# Side-chain swaps in a minibinder against a COQ10 START domain protein

Let's begin with a methionine. It sat in a loop of our target, the coenzyme Q-binding protein COQ10 START domain-containing protein from Actinomycetes, at a site that also included an isoleucine-rich helix and an acidic stretch. Facing it were two helices of an 85-residue minibinder. Every structure and binding effect here was computed rather than measured, and may be mistaken.

The target: MPTVTVESLVPAAMGADADTVFSAICDVERFADQTDEVRSVTVTARQDGTQDSEWAVTFRNGILCWSERERIDHSARTITFRQLDGDFERFDGEWAVVEFGPDTIVTFTAHFDLGMPSLAAIIDPIAEEALRASIQAILRGLLGEELVFLDTASYPVASDAETPS

The starting binder: PSKEQIKAIKAAMAIILPLFAAEFKSKVDNNDFSQEQKERLVERYQKYFNIVLDHLISNVNTEESEQAKKEALKKFKKRLKKIIN

In silico complex, binder last:
Amino acid sequence: MPTVTVESLVPAAMGADADTVFSAICDVERFADQTDEVRSVTVTARQDGTQDSEWAVTFRNGILCWSERERIDHSARTITFRQLDGDFERFDGEWAVVEFGPDTIVTFTAHFDLGMPSLAAIIDPIAEEALRASIQAILRGLLGEELVFLDTASYPVASDAETPS
Amino acid sequence: PSKEQIKAIKAAMAIILPLFAAEFKSKVDNNDFSQEQKERLVERYQKYFNIVLDHLISNVNTEESEQAKKEALKKFKKRLKKIIN
């Protein structure tokens, strides 16, 4: 089951602090204004730190549609979400916004399953690339073109990599 | 794009279509879906097949390759509809 991670750095010079960045991500209906890849997002209910929304997103000129529930934690600056019904077998993940010195780091992590195990090698990489591109386009539109996407590979931990053997 | 590229794409579509149909059939056979759930599954698999077909023709963007994609999608839908009656 594929996992998509998009990590980005928002330089302080762009003029937005972590609270401003988090507020922009919470306003999910605006995502459709940022890229043609997101055809529509409609919030259908709001209640007790959660909201339900309906999504239509382009995947390689096809459109996948689903409804999801989002839990917004303002103190942690996280949004967790899961599909309620739709075109995935499973889709869930998290937005996290954290301070990094004067800058802000935004991390999107999602797990998806299209429910086609014998064809996963063919379709899963295509769907993963499409989702990654959509998230990156959303972030550029919301936060600005000077946003920096970070390598998702593990950073070496030099102190831990050293062994006195 | 050469005539050979178009021929190869059509051949690939003909190979991939029955693989997607077999996966769909396995999903339907291994679950106790209602007729409404089966119809929704047809729509899902149509979208999945379209994603792969669009990827397949992405470097050969001609009127003929688009027509081949449309014909394959139509054949696929007909086959899935037969599977669920």
């Amino acid at each position: 089951m594929p996992t998509v991670t998009v990590e980005s750095l928002v330089p302080a010079a762009m003029g937005a602090d972590a609270d401003t960045v988090f507020s922009a991500i919470c306003d999910v209906e605006r995502f459709a204004d940022q890229t043609d890849e997101v055809r529509s997002v409609t919030v259908t209910a709001r209640q007790d730190g959660t909201q339900d929304s309906e999504w239509a997103v382009t995947f390689r000129n096809g459109i996948l549609c689903w409804s999801e529930r989002e839990r917004i934690d303002h103190s942690a600056r996280t949004i967790t979400f899961r599909q309620l019904d739709g075109d995935f077998e499973r889709f869930d993940g998290e937005w996290a916004v954290v301070e990094f010195g004067p800058d802000t780091i935004v991390t999107f992590t999602a797990h998806f399953d299209l429910g086609m195990p014998s064809l996963a090698a063919i379709i899963d990489p295509i769907a993963e690339e499409a989702l990654r591109a959509s998230i990156q386009a959303i972030l550029r539109g919301l936060l600005g073109e000077e946003l920096v996407f970070l390598d998702t590979a593990s950073y070496p931990v030099a102190s831990d990599a050293e062994t006195p053997s | 794009p050469s005539k050979e590229q178009i021929k190869a794409i059509k051949a690939a579509m003909a190979i991939i279509l029955p693989l997607f149909a077999a996966e769909f059939k396995s999903k339907v056979d291994n679950n106790d879906f209602s007729q409404e759930q089966k119809e929704r599954l047809v729509e899902r698999y149509q979208k999945y097949f379209n994603i792969v077909l669009d990827h397949l023709i992405s470097n050969v963007n001609t009127e003929e390759s688009e027509q081949a994609k449309k014909e394959a999608l139509k054949k696929f839908k007909k086959r899935l509809k037969k599977i669920i009656n």

Binder helix 1 lay against that methionine, target M116, and its neighbour L119. Helix 2 ran from the target's acidic D85, D87 and E89 towards its R60, N61 and I126. Each step altered the incumbent, the best binder so far.

## K to R at position 27, R to I at 44, D to L at 54

The binder bearing these swaps was predicted to underperform the starting design. On helix 1, R27 preserved the salt bridge to target E89. On helix 2, I44 still touched target D87 but could not pair with E89, while L54 stayed against target R60 and N61 without the hydrogen bond to N61. Losing polar partners plausibly hurt, though no swap was isolated.

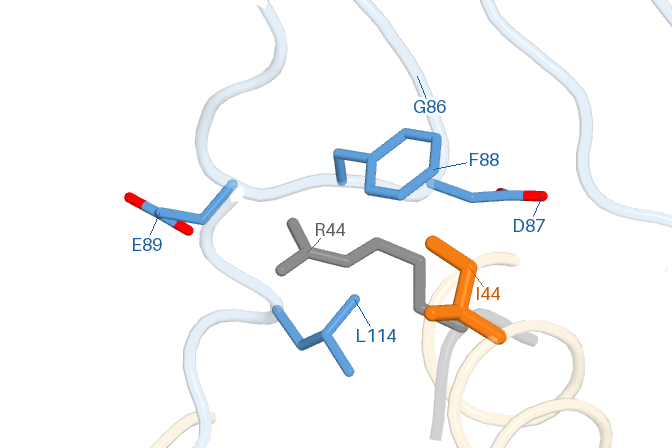
R to I at position 44 near target D87 and E89, with the old side chain gray, the new one orange and target residues blue. Throughout, dashed lines are the polar contacts of just the one model drawn; the text counts only contacts that most of the models share.

## E to S at position 23, N to K at 50

In this variant, the binder's modelled hold was essentially unchanged, so the incumbent stayed. Shortening residue 23 on helix 1 kept target L119 in reach but gave up M116 and a hydrogen bond to S118. On helix 2, where N50 had only grazed the target, K50 hydrogen-bonded to the backbone of target N61.

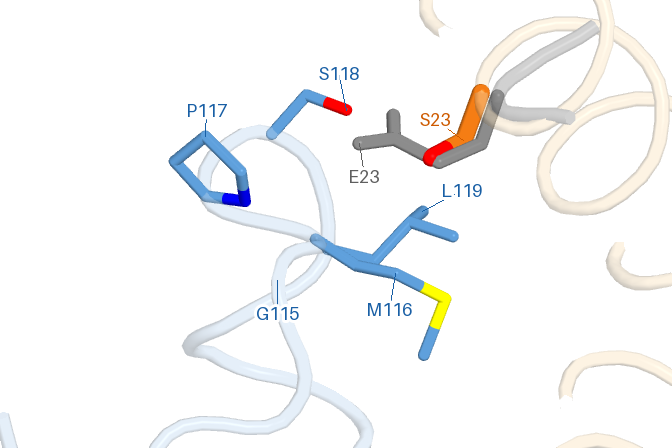
E to S at position 23, beside target M116, S118 and L119.

## E to S at position 23

On its own, this swap was predicted to enhance affinity, and it was carried forward. Serine shed the same contacts, while binder F20 again reached target I123 and binder K27 hydrogen-bonded to the backbone of target G115. Helix 1 may have settled more favourably in this background. By comparison, K50 had apparently cancelled the benefit in the previous step.

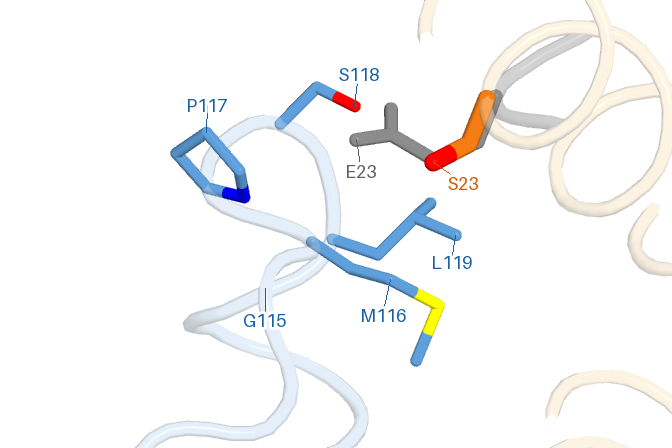
E to S at position 23, against the target loop from G115 to L119.

## R to N at position 44, H to F at 55

The binder bearing these helix 2 swaps fell far below the incumbent in predicted binding. N44 lost the salt bridge to target E89 and scarcely reached D87. F55 still leaned on target I126 but lacked histidine's hydrogen bond to target R60. Either loss could have mattered.

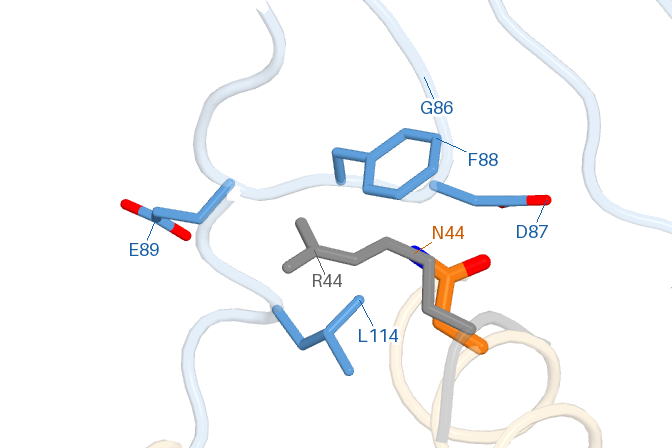
R to N at position 44, near target D87 and E89.

## K to V at position 47

With valine at this helix 2 position, the computed hold was weaker. Lysine had used its whole length: its carbons rested on target L64 and D87, while its charged tip paired with D87 and hydrogen-bonded to the backbone of target I63. Valine retained only L64, suggesting that hydrophobic contact alone was a poor substitute.

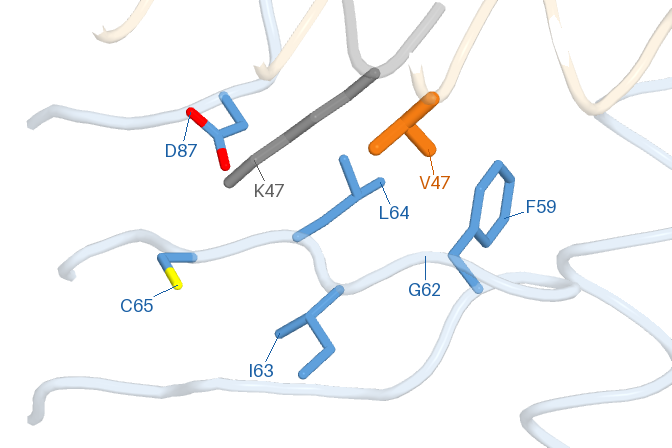
K to V at position 47, with target I63, L64 and D87.

## N to F at position 50, I to L at 51, D to H at 54

The prediction for this helix 2 trio was enhanced affinity, making it the incumbent. I51 had only skimmed target F59, R60 and I126, whereas L51 nestled against them and reached A127. F50 made firmer contact with target N61. H54 also touched N61, but without aspartate's hydrogen bond or its contact with R60.

Leucine branches farther from the backbone than isoleucine and may have fitted this largely hydrophobic patch better, although we cannot credit it separately.

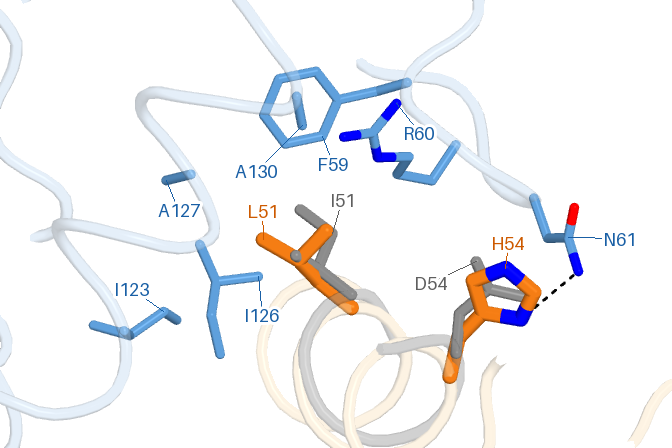
I to L at position 51 and D to H at 54, with target F59, R60, N61, I126 and A127.

## V to K at position 52

The binder bearing this swap was predicted to trail the incumbent by a wide margin. V52, on helix 2, had rested against target I123 and I126. With lysine, the binder adopted a different pose, in which K52 formed a salt bridge with target D103. Burying a charge among isoleucines is costly, which probably disfavoured the original arrangement.

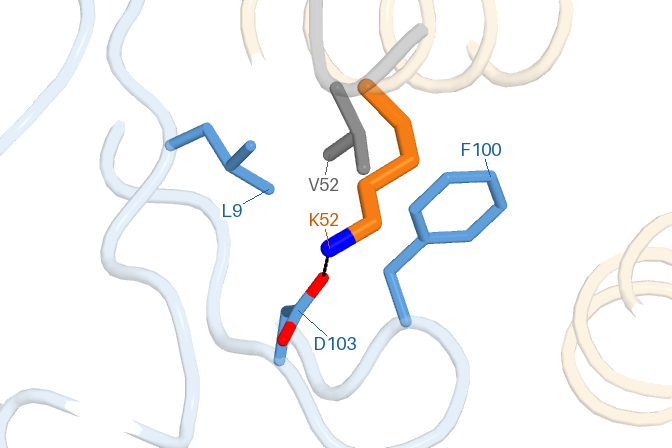
V to K at position 52, with the old binder laid onto the new pose near target L9, F100 and D103.

## R to K at position 40, Y to S at 45, H to S at 54

In this variant, the predicted hold weakened. All three helix 2 side chains became smaller: K40 lost the salt bridge to target D85, S45 let go of target M116, and S54 hardly reached target N61. New contacts elsewhere, including a hydrogen bond from binder S23 to target S118, apparently did not compensate.

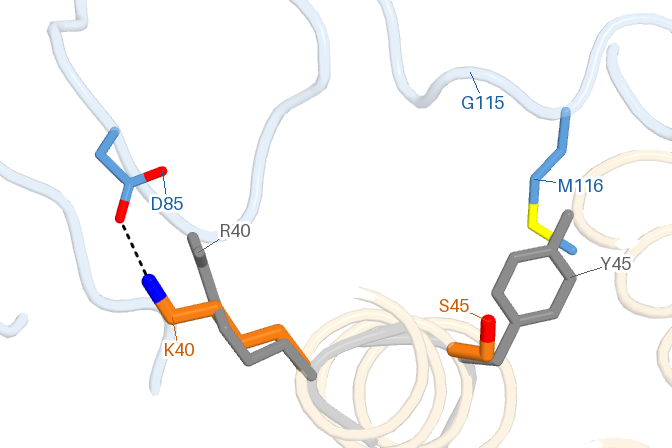
R to K at position 40 and Y to S at 45, with target D85, G115 and M116.

## K to Y at position 27

This helix 1 swap was computed to reduce affinity sharply. Lysine had paired with target E89 and hydrogen-bonded to the backbone of G115, and tyrosine merely brushed both. Binder F20 also lost target M116, and binder Y48 lost target I123. Despite new hydrogen bonds elsewhere, replacing the positive charge with a ring seemed to unsettle the surrounding interface.

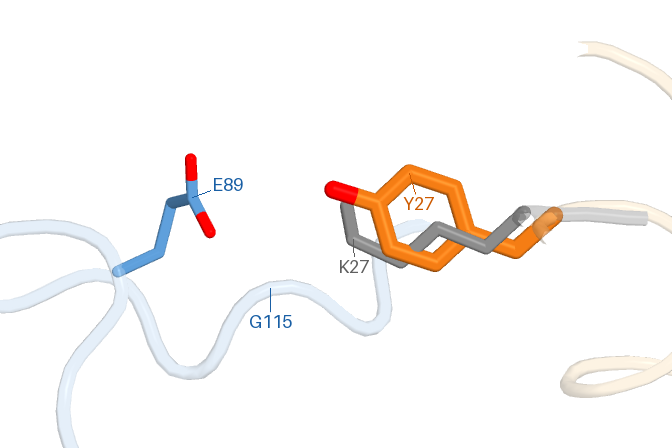
K to Y at position 27, near target E89 and G115.

## R to H at position 44

The binder bearing histidine here did far worse than the incumbent in the predictions. Arginine had stretched from helix 2 across target D87 to pair with E89. The variant could not be placed reliably, leaving no new contacts to inspect. Like isoleucine and asparagine before it, histidine is shorter and usually neutral, so reach and charge were the likely losses.

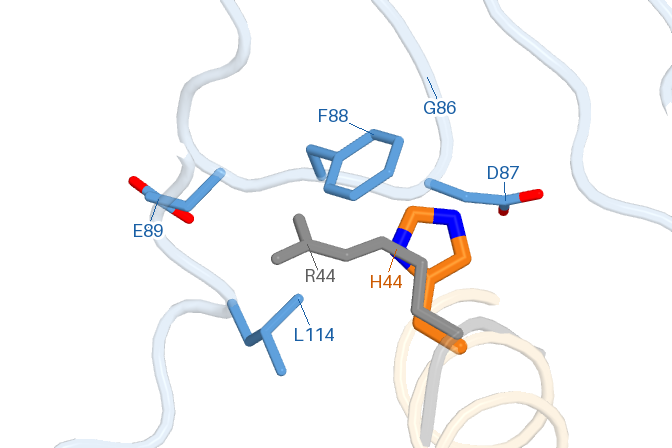
R to H at position 44, beside target D87, F88 and E89.

## F to D at position 20

In the aspartate variant, the modelled hold was much weaker. From helix 1, phenylalanine had covered target M116, L119 and I123. Aspartate kept only L119 of these and added a hydrogen bond to target S118. That was probably little return for putting a charge where a broad hydrophobic ring had been.

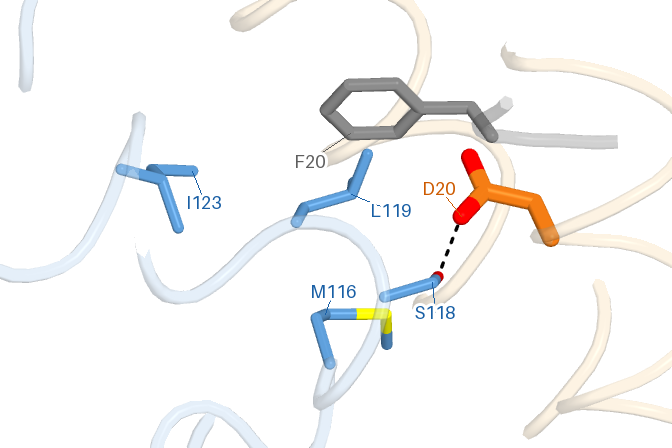
F to D at position 20, with target M116, S118, L119 and I123.

## S to E at position 23, F to N at 50

These returns to the starting residues were predicted to enhance affinity, and both were carried forward. On helix 1, E23 traded target L119 for M116 and a hydrogen bond to S118. On helix 2, N50 only grazed target N61 and G62, while binder H54 gained contact with target R60.

You will recall that serine had beaten glutamate earlier. The preference may have shifted with L51 and H54 present, or removing F50 may have supplied the gain. The contacts did not settle it.

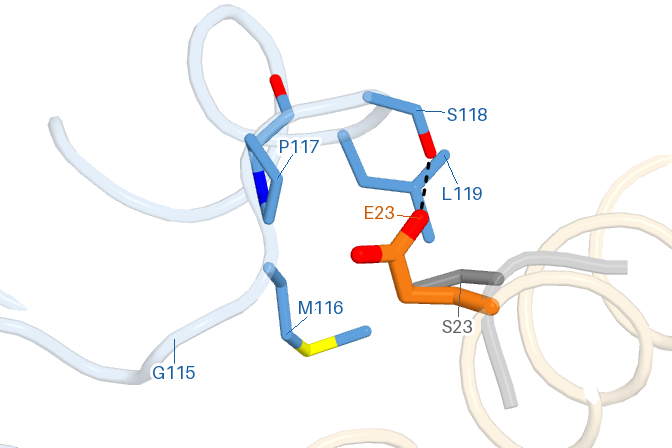
S to E at position 23, beside target M116, S118 and L119.

## Y to F at position 48, H to S at 54

The binder bearing these helix 2 swaps was predicted to perform much like the incumbent, which stayed. F48 kept the ring against target L114, M116 and I123, but lost tyrosine's hydrogen bonds to the backbones of target D87 and L114. S54 gave up target R60 and a hydrogen bond to N61. Meanwhile, binder E23 and R44 gained hydrogen bonds to the target backbone at S118 and D87, respectively, perhaps offsetting the losses.

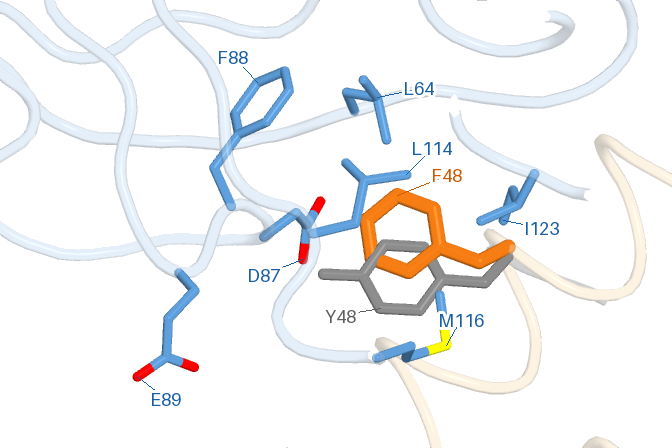
Y to F at position 48, with target D87, L114, M116 and I123.

## L to F at position 19, E to D at 23, L to F at 51

In this variant, the computed hold was far weaker. On helix 1, F19 largely lost leucine's contact with target L119, while D23 touched target M116 and L119 and hydrogen-bonded to S118. On helix 2, F51 kept leucine's partners and added target I123 and A130. Such contacts did not explain the drop. The larger rings may have been awkward to accommodate, but neither was tested alone.

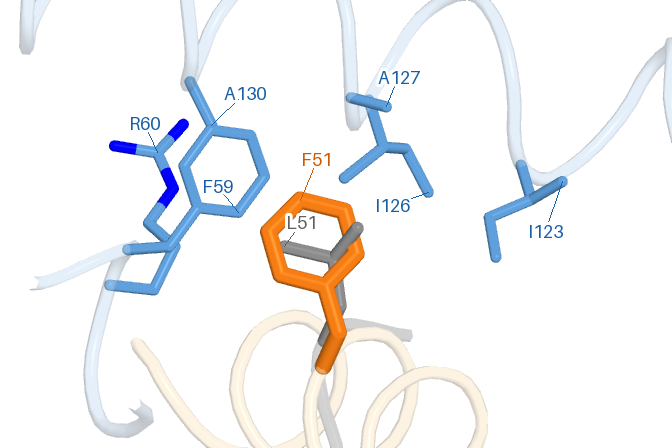
L to F at position 51, among target F59, R60, I123, I126, A127 and A130.

## E to D at position 23, Y to E at 45, K to D at 47

The prediction for this set was greatly reduced affinity, with no dependable bound arrangement. In the incumbent, E23 on helix 1 and Y45 on helix 2 had touched target M116, and K47 had paired with target D87. Extra negative charge facing the target's acidic stretch plausibly caused repulsion, though the swaps could not be separated.

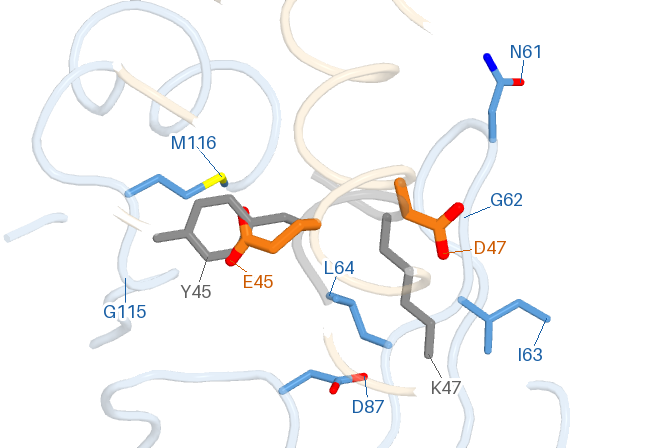
K to D at position 47 and Y to E at 45, near target L64, D87 and M116.

## The best design and what this target wanted

The best design emerged from the step that restored E23 and N50. It differed from the start only by I to L at position 51 and D to H at position 54, yet its predicted binding was far better, with a confidently modelled interface.

Its sequence: PSKEQIKAIKAAMAIILPLFAAEFKSKVDNNDFSQEQKERLVERYQKYFNLVLHHLISNVNTEESEQAKKEALKKFKKRLKKIIN

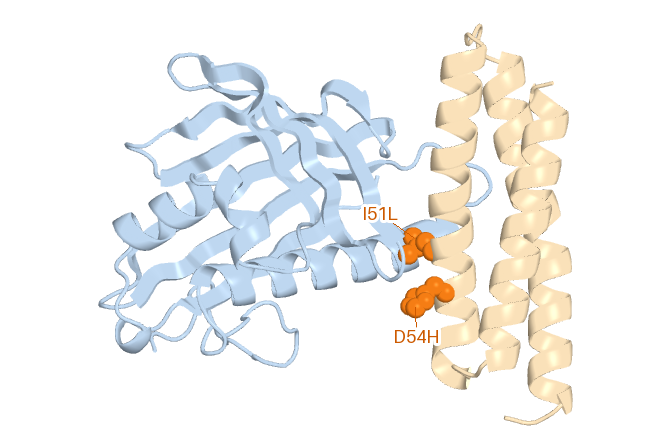
The whole final complex, with the target pale blue, the binder pale orange and the side chains changed from the start, L51 and H54, as orange spheres.

So what should you take away? The predictions favoured a hydrophobic centre on the binder: F20 and an aromatic residue at 48 against target M116 and I123, a small nonpolar V52 beside I123, and leucine at 51 against target F59 and I126. Alongside it, they favoured long, positive side chains, with K27 and R44 facing target E89 and K47 facing target D87. Support for binder R40, Y45 and H54, as for L51, came only from combined swaps, and the choice between glutamate and serine at 23 remained open.

The predictions argued against charges at binder positions 20 and 52, neutral replacements at 27, 44 and 47, and, more tentatively, extra bulk at 19 or 51 and acids facing the target's own.